A binder at this site on a ketosteroid isomerase homolog from Rheinheimera faces a mixed surface. Helices and strands present aliphatic and aromatic side chains, while neighboring loops carry polar and charged groups. The chemical problem is to cover the nonpolar surface without leaving polar groups stripped of water and short of a partner.

Target sequence: MTTKQVCQPAESPLWQGEFSEQDKHDIEQLRAGQAAAIVAGDASAYAELCSDDIQLLIPSKELVSGKTAFLQVEQALFRSASFTGFEKQPALVVRSGDLAYEVGVQQVQIKNQADAAGVYAARQKYTHIFRCTRQGWRFAVLMSNPNE

Starting binder, a nanobody of 125 residues: QVQLVESGGGSVQAGGSLRLSCAASGQTSSINVVGWFRQAPGKEREGVAALQIRFGITYYADSVKGRFTVSLDNAKNTVYLQMNSLKPEDTALYYCAASTAFFIRPSEPDDYDYWGQGTQVTVSA

Here is the predicted structure of the unmutated complex.
């Protein structure tokens, strides 16, 4: 039994607004569920973490609206590549009413299924919006862009 | 349907620079990978550079790494190949290519759906 920490690092991410400890836990579980679904290539599991009106914003593409379109896009992506790692570093989470937004950076490890030599790491900035629903917190907007 | 039109080719002395442009038109929102190929007389077409748009993943042939840069200007629907420190062995007909698939073999011509007509680059000693 050792207790030697005198100074605790600042809470990361910074939480602003009226988050209960349960709210923070539930959002952390959404984040973990997202990572698990991506690494498993499970578009259906990913869609279950989203609201019915989910909006997915992809660079250079038209807006993807609703679970049906979201599922189709993510299924096609997961058929073309294995995502062997997904890690988020949220910096800031802000709540106002039934909405919260999160800003951070994320890293993706990718294995191209068409090309055995195609192994990549990609870094992205993101803004993800959550909605507090009667069924709990859900992703409402997923937006990211690569660091060019 | 997507149309690709290259420009910017020409003659340059070794050590010089050129920037190739590839203007895309049509259903450009369906494109997920853009690439550049080259073919010298008597040789097979070889992959030079490629960009996977969603994740920003780039590919470069070993012979051009550090000298060539592929980029995309979405506002102009234009793909660029910046070629620096050119060598005589870079002389070739350069082609722009595009694919609707999310991930492909970036150096494999058969994985690309659309092709431009080519633009000649000649590098003199």
């Amino acid at each position: 039994m050792t207790t030697k920490q005198v100074c605790q690092p600042a809470e990361s991410p910074l939480w602003q607004g009226e988050f209960s400890e349960q709210d923070k836990h539930d959002i952390e579980q959404l984040r973990a569920g997202q990572a698990a679904a991506i690494v498993a290539g499970d578009a259906s599991a990913y869609a279950e973490l989203c609201s019915d009106d989910i909006q997915l914003l992809i660079p250079s593409k038209e807006l993807v609206s609703g679970k049906t379109a979201f599922l189709q896009v993510e299924q096609a992506l997961f058929r073309s590549a294995s995502f062997t790692g997904f890690e988020k570093q949220p910096a800031l989470v802000v709540r106002s009413g039934d909405l919260a937004y999160e800003v951070g950076v994320q890293q993706v490890q990718i294995k191209n299924q068409a090309d055995a030599a195609g192994v990549y790491a990609a870094r992205q900035k993101y803004t993800h919006i959550f909605r507090c629903t009667r069924q709990g917190w859900r992703f409402a907007v997923l937006m990211s862009n690569p660091n060019e | 349907q997507v149309q690709l039109v290259e420009s910017g080719g020409g003659s340059v002395q070794a050590g010089g620079s050129l920037r190739l442009s590839c203007a895309a038109s049509g259903q450009t929102s369906s494109i997920n990978v853009v690439g550049w190929f080259r073919q010298a007389p008597g040789k097979e077409r070889e992959g030079v550079a490629a960009l996977q748009i969603r994740f920003g993943i780039t590919y470069y042939a070993d012979s051009v790494k550090g000298r060539f840069t592929v980029s995309l200007d979405n506002a102009k629907n234009t793909v660029y190949l910046q070629m620096n420190s050119l060598k005589p062995e870079d002389t070739a007909l350069y082609y722009c290519a595009a694919s609707t698939a999310f991930f492909i073999r970036p150096s494999e011509p058969d994985d690309y759906d659309y092709w431009g007509q080519g633009t000649q680059v000649t590098v003199s000693a």

Numbering runs sequentially along each chain and follows no antibody scheme. All structures are predictions, and the outcomes are computed from them rather than measured. Each design makes changes to the working design, the best binder so far, and is compared with it.

## Design 1: position 29

Problem: How does p.Ser29Ala, in CDR1, compare with the starting binder?

Solution: The two are on a par in silico. Binder Ser29 hydrogen-bonds to target Lys61 through the backbone, and alanine keeps that bond. The serine hydroxyl therefore seems dispensable. The starting binder remains the working design.

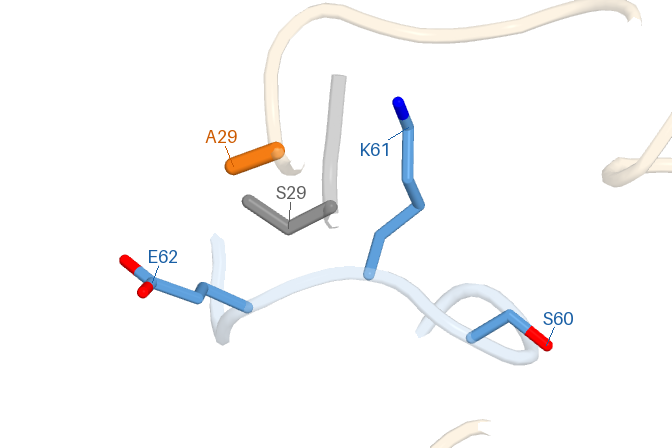
The p.Ser29Ala change beside target Ser60, Lys61 and Glu62, with the old side chain gray, the new one orange and target residues blue. Only one of the repeated predictions is pictured each time, with dashes for its possible hydrogen bonds; some don't hold up in repeat predictions, and the text doesn't count them.

## Design 2: position 54

Problem: What follows from p.Arg54Met in CDR2?

Solution: This design outperforms the starting binder in silico. Binder Arg54 lies against target Ile58 and forms a salt bridge with Glu74. Methionine gives up the bridge, keeps Ile58 and reaches Leu77. Binder Phe55 gains contact with target Gln124, while binder Ile31 loses its backbone hydrogen bond to Lys61.

A flexible, uncharged side chain plausibly suits these aliphatic neighbors better, since a salt bridge may not repay the cost of drawing a charge out of water. Met54 enters the working design.

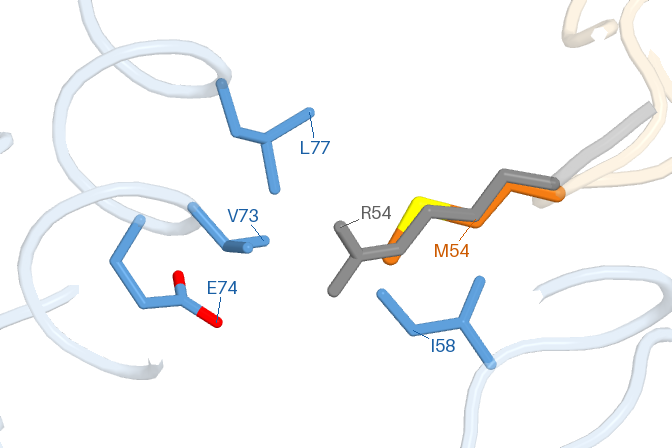
The p.Arg54Met change among target Ile58, Val73, Glu74 and Leu77.

## Design 3: position 29

Problem: With Met54 in place, what does p.Ser29Ala do?

Solution: It matches the working design in silico. Here binder Ser29 rests against target Lys61 and Glu62 as well as making its backbone hydrogen bond. Alanine loses only the Glu62 contact, which apparently contributes little. Serine stays.

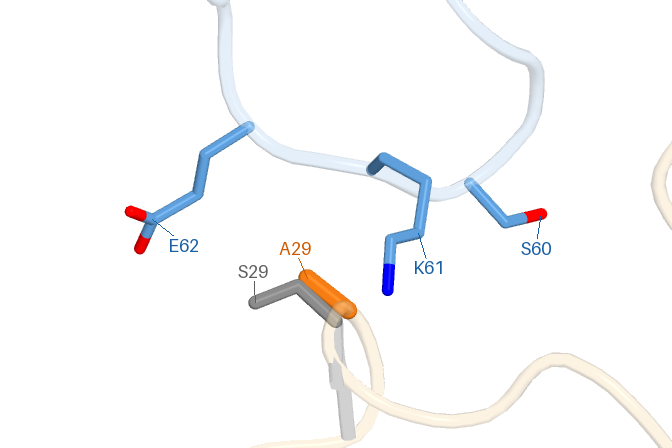
The p.Ser29Ala change next to target Ser60, Lys61 and Glu62.

## Design 4: position 105

Problem: How does the binder fare with p.Arg105Asn in CDR3?

Solution: Its performance in silico is essentially unchanged. Both arginine and asparagine lie against target Asp115, although binder Phe103 loses contact with Tyr120. Arginine beside aspartate suggests a salt bridge, but none is modelled, which may be why the charge is not missed. The change is not kept.

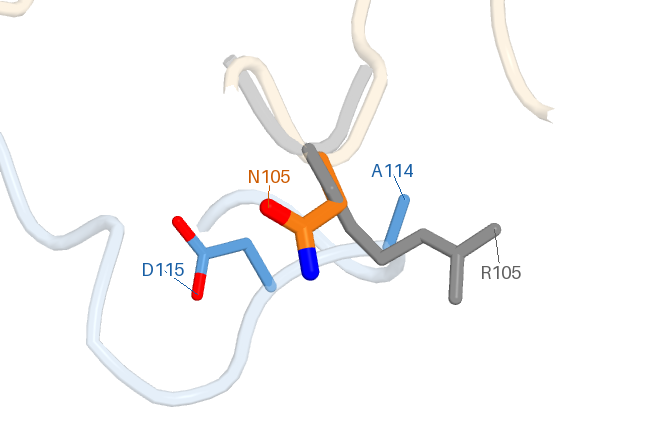
The p.Arg105Asn change near target Ala114 and Asp115.

## Design 5: positions 32, 103 and 104

Problem: What is the joint effect of p.Asn32Tyr in CDR1 with p.Phe103Ile and p.Ile104Val in CDR3?

Solution: The design underperforms in silico by a wide margin. Binder Phe103 spans target Leu77, Ser80, Ala81, Ile110, Asn112 and Tyr120, whereas isoleucine reaches only Ile110 and Asn112. Binder Tyr32 touches Lys61 without asparagine's hydrogen bond, and Val104 preserves the backbone bond to Asn112. Elsewhere in the binder, Ile31 regains its bond to Lys61 and Phe102 leaves Ala76.

A short, branched side chain probably cannot fill the space of a flat ring, but the simultaneous changes prevent assigning blame. None is carried forward.

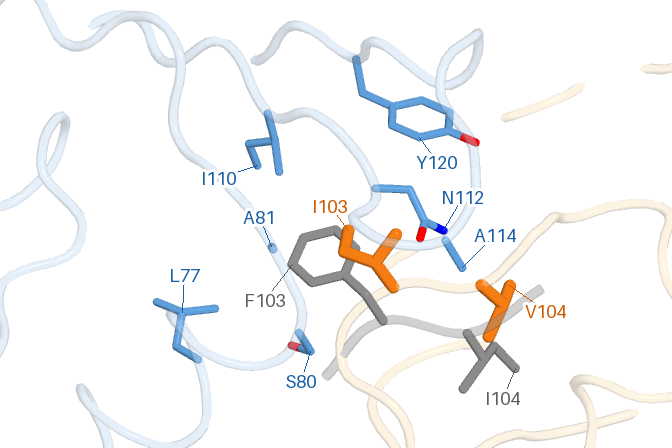
The p.Phe103Ile and p.Ile104Val changes, with target residues including Leu77, Ile110, Asn112 and Tyr120.

## Design 6: positions 105 and 106

Problem: Where do p.Arg105Phe and p.Pro106Leu, both in CDR3, leave the binder?

Solution: In silico, it underperforms the working design heavily. Binder Phe105 still contacts target Asp115. Binder Pro106 grazes Asp115, while its leucine replacement grazes Tyr120, and binder Phe103 loses contact with that tyrosine.

These small shifts do not explain so large a drop. Removing proline may loosen the loop, or a nonpolar ring may sit poorly beside a carboxylate. Both changes are dropped.

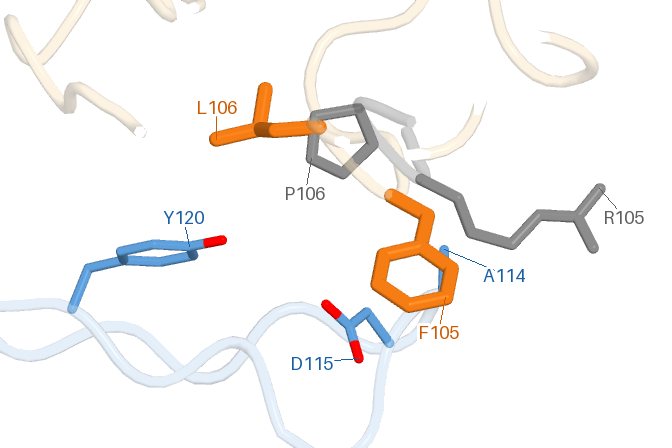
The p.Arg105Phe and p.Pro106Leu changes near target Ala114, Asp115 and Tyr120.

## Design 7: positions 57, 102 and 103

Problem: What happens when p.Ile57Trp in CDR2 accompanies p.Phe102Met and p.Phe103Met in CDR3?

Solution: The combination severely underperforms in silico. No reliable binding arrangement is predicted, so there are no new contacts to read. In the working design, binder Ile57 meets target Tyr120, Phe102 covers Ala76 and Leu77, and Phe103 bridges helix and strand residues. Trading rigid rings for flexible chains while adding bulk at 57 may disrupt this fit, though the individual effects are unknown. The working design stands.

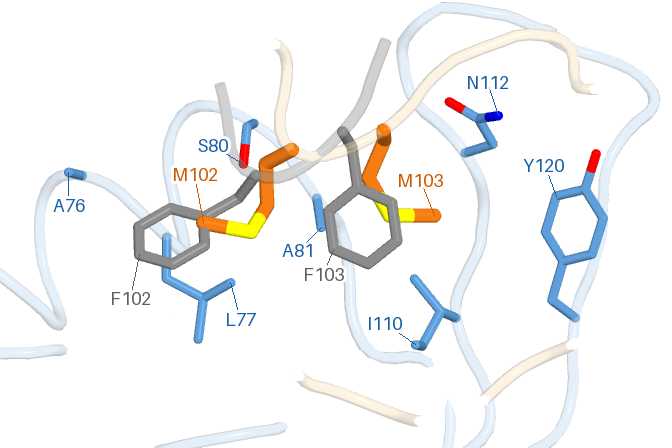
The p.Phe102Met and p.Phe103Met changes, with target residues including Ala76, Leu77, Ile110 and Tyr120.

## Design 8: positions 54, 103 and 108

Problem: How does p.Met54Arg in CDR2 fare alongside p.Phe103Met and p.Glu108Arg in CDR3?

Solution: Together they underperform greatly in silico. Binder Arg54 keeps target Ile58, restores the Glu74 salt bridge and adds a backbone hydrogen bond to Gln124, but loses Leu77. Binder Met103 retains only Asn112 and Tyr120 from the ring's partners. Binder position 108 has no consistent contact with either side chain. Meanwhile binder Phe102 shifts from Ala76 to Ala81, and Ile31 bonds to Lys61 again.

The added polar contacts apparently fail to offset the lost packing. Reversing design 2 probably accounts for some of the drop, so Met103 cannot take all the blame. Nothing is kept.

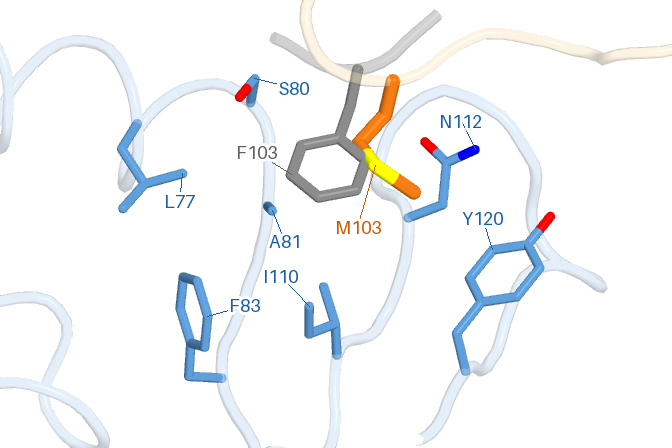
The p.Phe103Met change, with target residues including Leu77, Phe83, Ile110, Asn112 and Tyr120.

## Design 9: position 103

Problem: What does p.Phe103Gly do on its own?

Solution: It underperforms drastically in silico, and the complex can no longer be modelled with confidence. Glycine removes the entire side chain that joins target Leu77 and Ser80 to Ile110 and Tyr120, and it also makes the backbone more flexible. This isolated change is the clearest evidence that the predicted interface depends on binder Phe103, which stays.

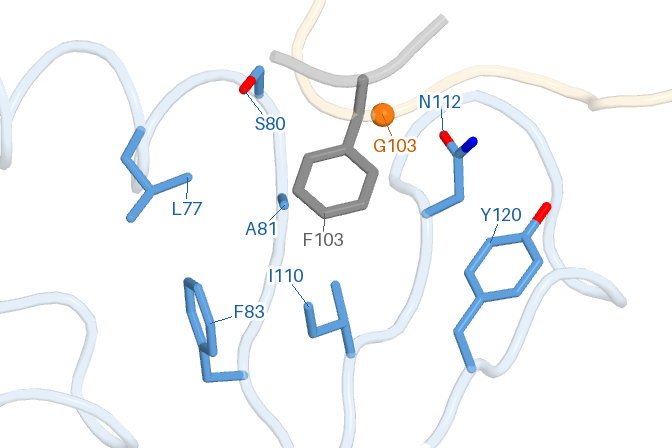
The p.Phe103Gly change, with target residues including Leu77, Ala81, Phe83, Ile110 and Tyr120.

## Design 10: position 31

Problem: Does p.Ile31Val in CDR1 alter the result?

Solution: The design runs level with the working design in silico. Binder Ile31 only brushes target Lys61, and the shorter valine has no lasting contact. The lost methyl group seems to do little at the interface. Isoleucine is retained.

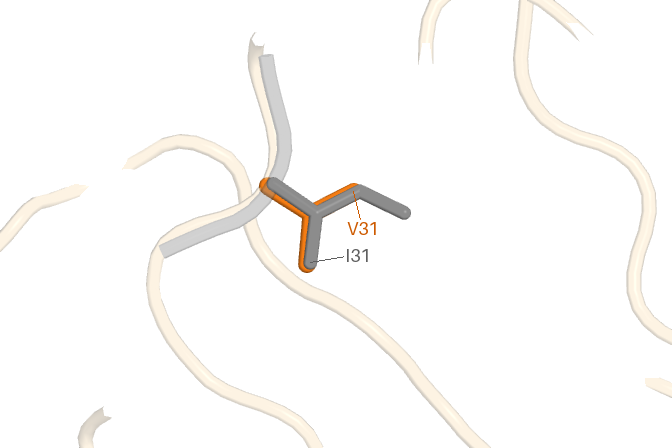
The p.Ile31Val change, with no target residue near enough to be drawn.

## Design 11: positions 33, 104 and 105

Problem: What results from combining p.Val33Ile in CDR1 with p.Ile104Val and p.Arg105Asn in CDR3?

Solution: The combination outperforms the working design in silico. Binder position 33 makes no steady contact before or after. Binder Val104 keeps the backbone hydrogen bond to target Asn112, and Asn105 stays against Asp115. Binder Pro106 now settles on Asp115 too, while Phe55 loses contact with target Val108.

The contacts explain little of the gain. Asn105 alone is neutral in design 4, so the other changes, or the combination, may subtly reposition the loops. All three enter the working design.

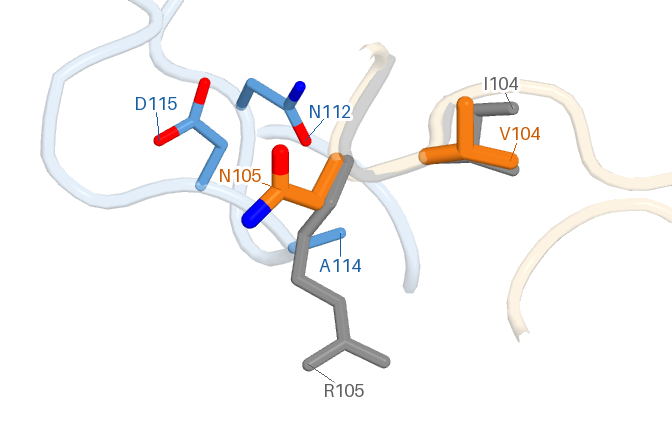
The p.Ile104Val and p.Arg105Asn changes beside target Asn112, Ala114 and Asp115.

## Design 12: positions 29 and 108

Problem: How do p.Ser29Ala in CDR1 and p.Glu108Leu in CDR3 perform together?

Solution: They make no appreciable difference in silico. Binder Ala29 keeps the backbone bond to target Lys61 but loses serine's packing against Lys61 and Glu62. Binder Leu108, like the glutamate, has no steady partner, so its nonpolar surface presumably goes unused. Neither change is adopted.

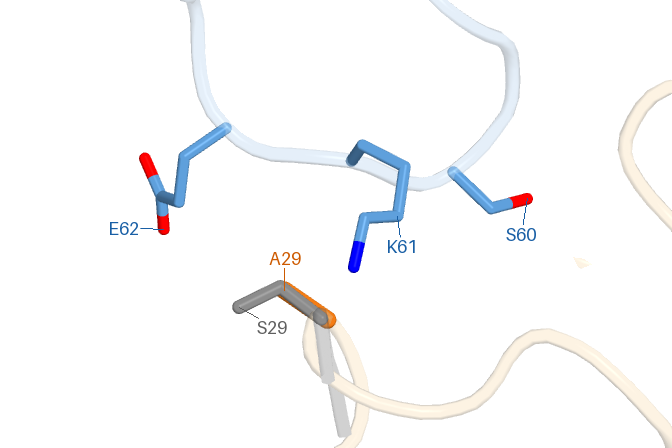
The p.Ser29Ala change alongside target Ser60, Lys61 and Glu62.

## Design 13: positions 30, 53 and 103

Problem: What comes of p.Ser30Arg in CDR1, p.Ile53Leu in CDR2 and p.Phe103Gln in CDR3?

Solution: This design underperforms by a long way in silico. Binder Gln103 hydrogen-bonds to the backbone of target Lys111 and Gln113 and lies against Gln113 and Tyr120, abandoning Ser80, Ala81, Ile110 and Asn112. Binder Arg30, like serine, merely skims Lys61. Binder Leu53 rests on Ser60, which isoleucine only grazes along with Pro59 and Pro146.

The effects spread through the binder: Phe102 moves from target Ala76 to Ala81 and Ile110, Phe55 regains Val108, Met54 loses Leu77, and framework Asn74 loses its hydrogen bond to Ser60. New hydrogen bonds seem a poor substitute for the ring's packing, although Gln103 is not tested alone. All three changes are discarded.

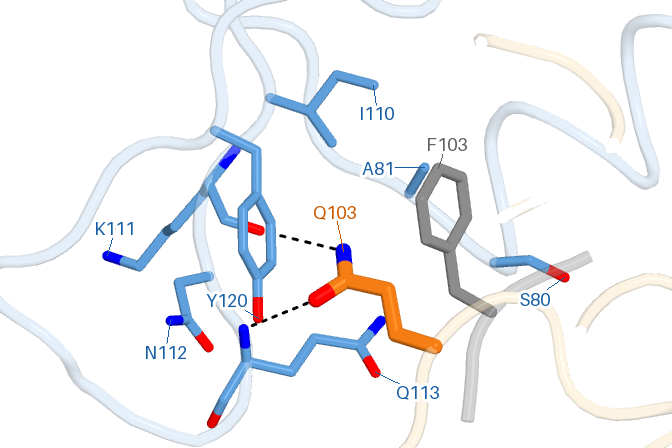
The p.Phe103Gln change, with target residues including Ile110, Lys111, Gln113 and Tyr120.

## Design 14: position 30

Problem: What is the effect of p.Ser30Ile in CDR1?

Solution: The two binders are comparable in silico. Binder Ile30 is in only marginal contact with target Lys61, just as serine is. Extra nonpolar bulk evidently finds nothing more to cover, and the change is not kept.

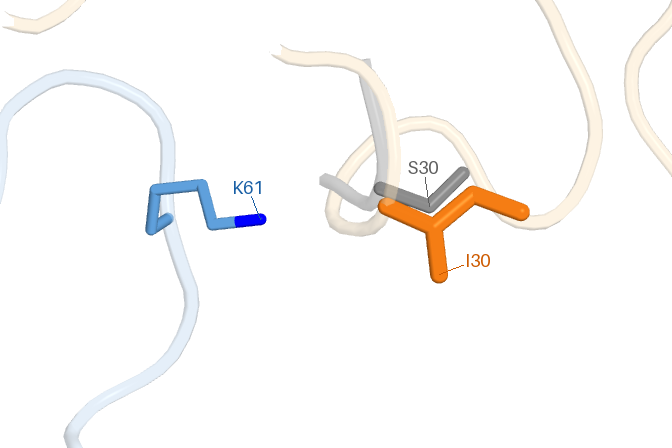
The p.Ser30Ile change near target Lys61.

## Design 15: positions 29 and 30

Problem: How does CDR1 fare with p.Ser29Glu and p.Ser30Pro?

Solution: The pair outperforms the working design in silico. Binder Glu29 gives up serine's backbone bond and packing, and has no stable contact. Binder Pro30, however, lies against target Ser60, Lys61 and Glu62, where serine only brushes Lys61. Binder Asn32 gains packing and a hydrogen bond with Ser60, while binder Asn74 loses its bond to that residue and Met54 loses Leu77.

Proline restricts the backbone and may shape CDR1 to fit the target loop, which would explain why isoleucine's bulk alone achieves nothing. Glu29 could also contribute, as the changes are not separated. Both are carried forward.

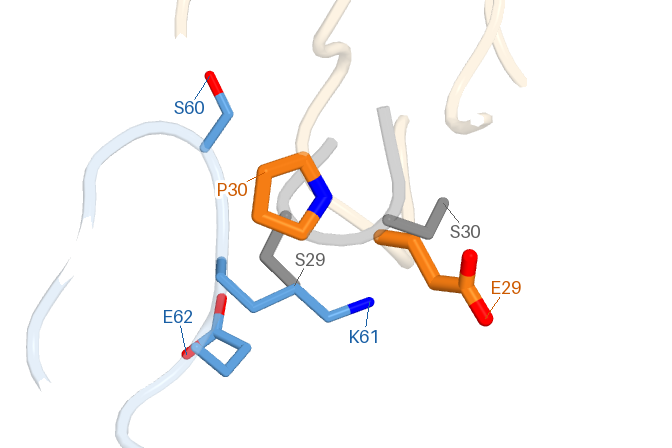
The p.Ser29Glu and p.Ser30Pro changes beside target Ser60, Lys61 and Glu62.

## What this target asks of a binder

Design 15 is the best overall. It far outperforms the starting binder in silico and has a confidently predicted interface. It carries p.Ser29Glu, p.Ser30Pro, p.Val33Ile, p.Arg54Met, p.Ile104Val and p.Arg105Asn.

Final sequence: QVQLVESGGGSVQAGGSLRLSCAASGQTEPINIVGWFRQAPGKEREGVAALQIMFGITYYADSVKGRFTVSLDNAKNTVYLQMNSLKPEDTALYYCAASTAFFVNPSEPDDYDYWGQGTQVTVSA

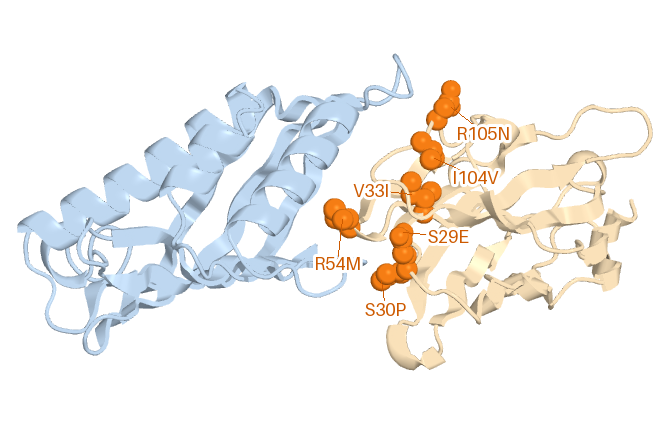
The whole final complex, with the target pale blue, the binder pale orange and side chains that differ from the start shown as orange spheres.

The predictions favor an aromatic core, above all binder Phe103 against target Ser80, Ala81, Ile110, Asn112 and Tyr120. Binder Phe102 covers Lys61, Ala76 and Leu77, while Phe55 covers Phe83, Ile110, Ala122 and Gln124, and Ile57 meets Tyr120. These supporting roles rest on modelled contacts, since none of the three is changed alone. At binder position 54, beside target Ile58, uncharged methionine is preferred to arginine even at the cost of a salt bridge.

At the edges, the predictions favor loop fit. Binder Pro30, introduced with Glu29, lies along target Ser60 to Glu62, and binder Ile31 and Asn32 hydrogen-bond to Ser60. Binder position 104 bonds to Asn112 through the backbone with either isoleucine or valine, and Asn105 and Pro106 meet Asp115 without needing a positive charge.

The main thing to avoid is losing the ring at 103, since every design with a smaller, more flexible or polar residue there fares far worse in silico. Replacing 105 and 106 together with large nonpolar residues is also disfavored, and simply adding nonpolar surface at binder position 30 or 108 shows no predicted benefit.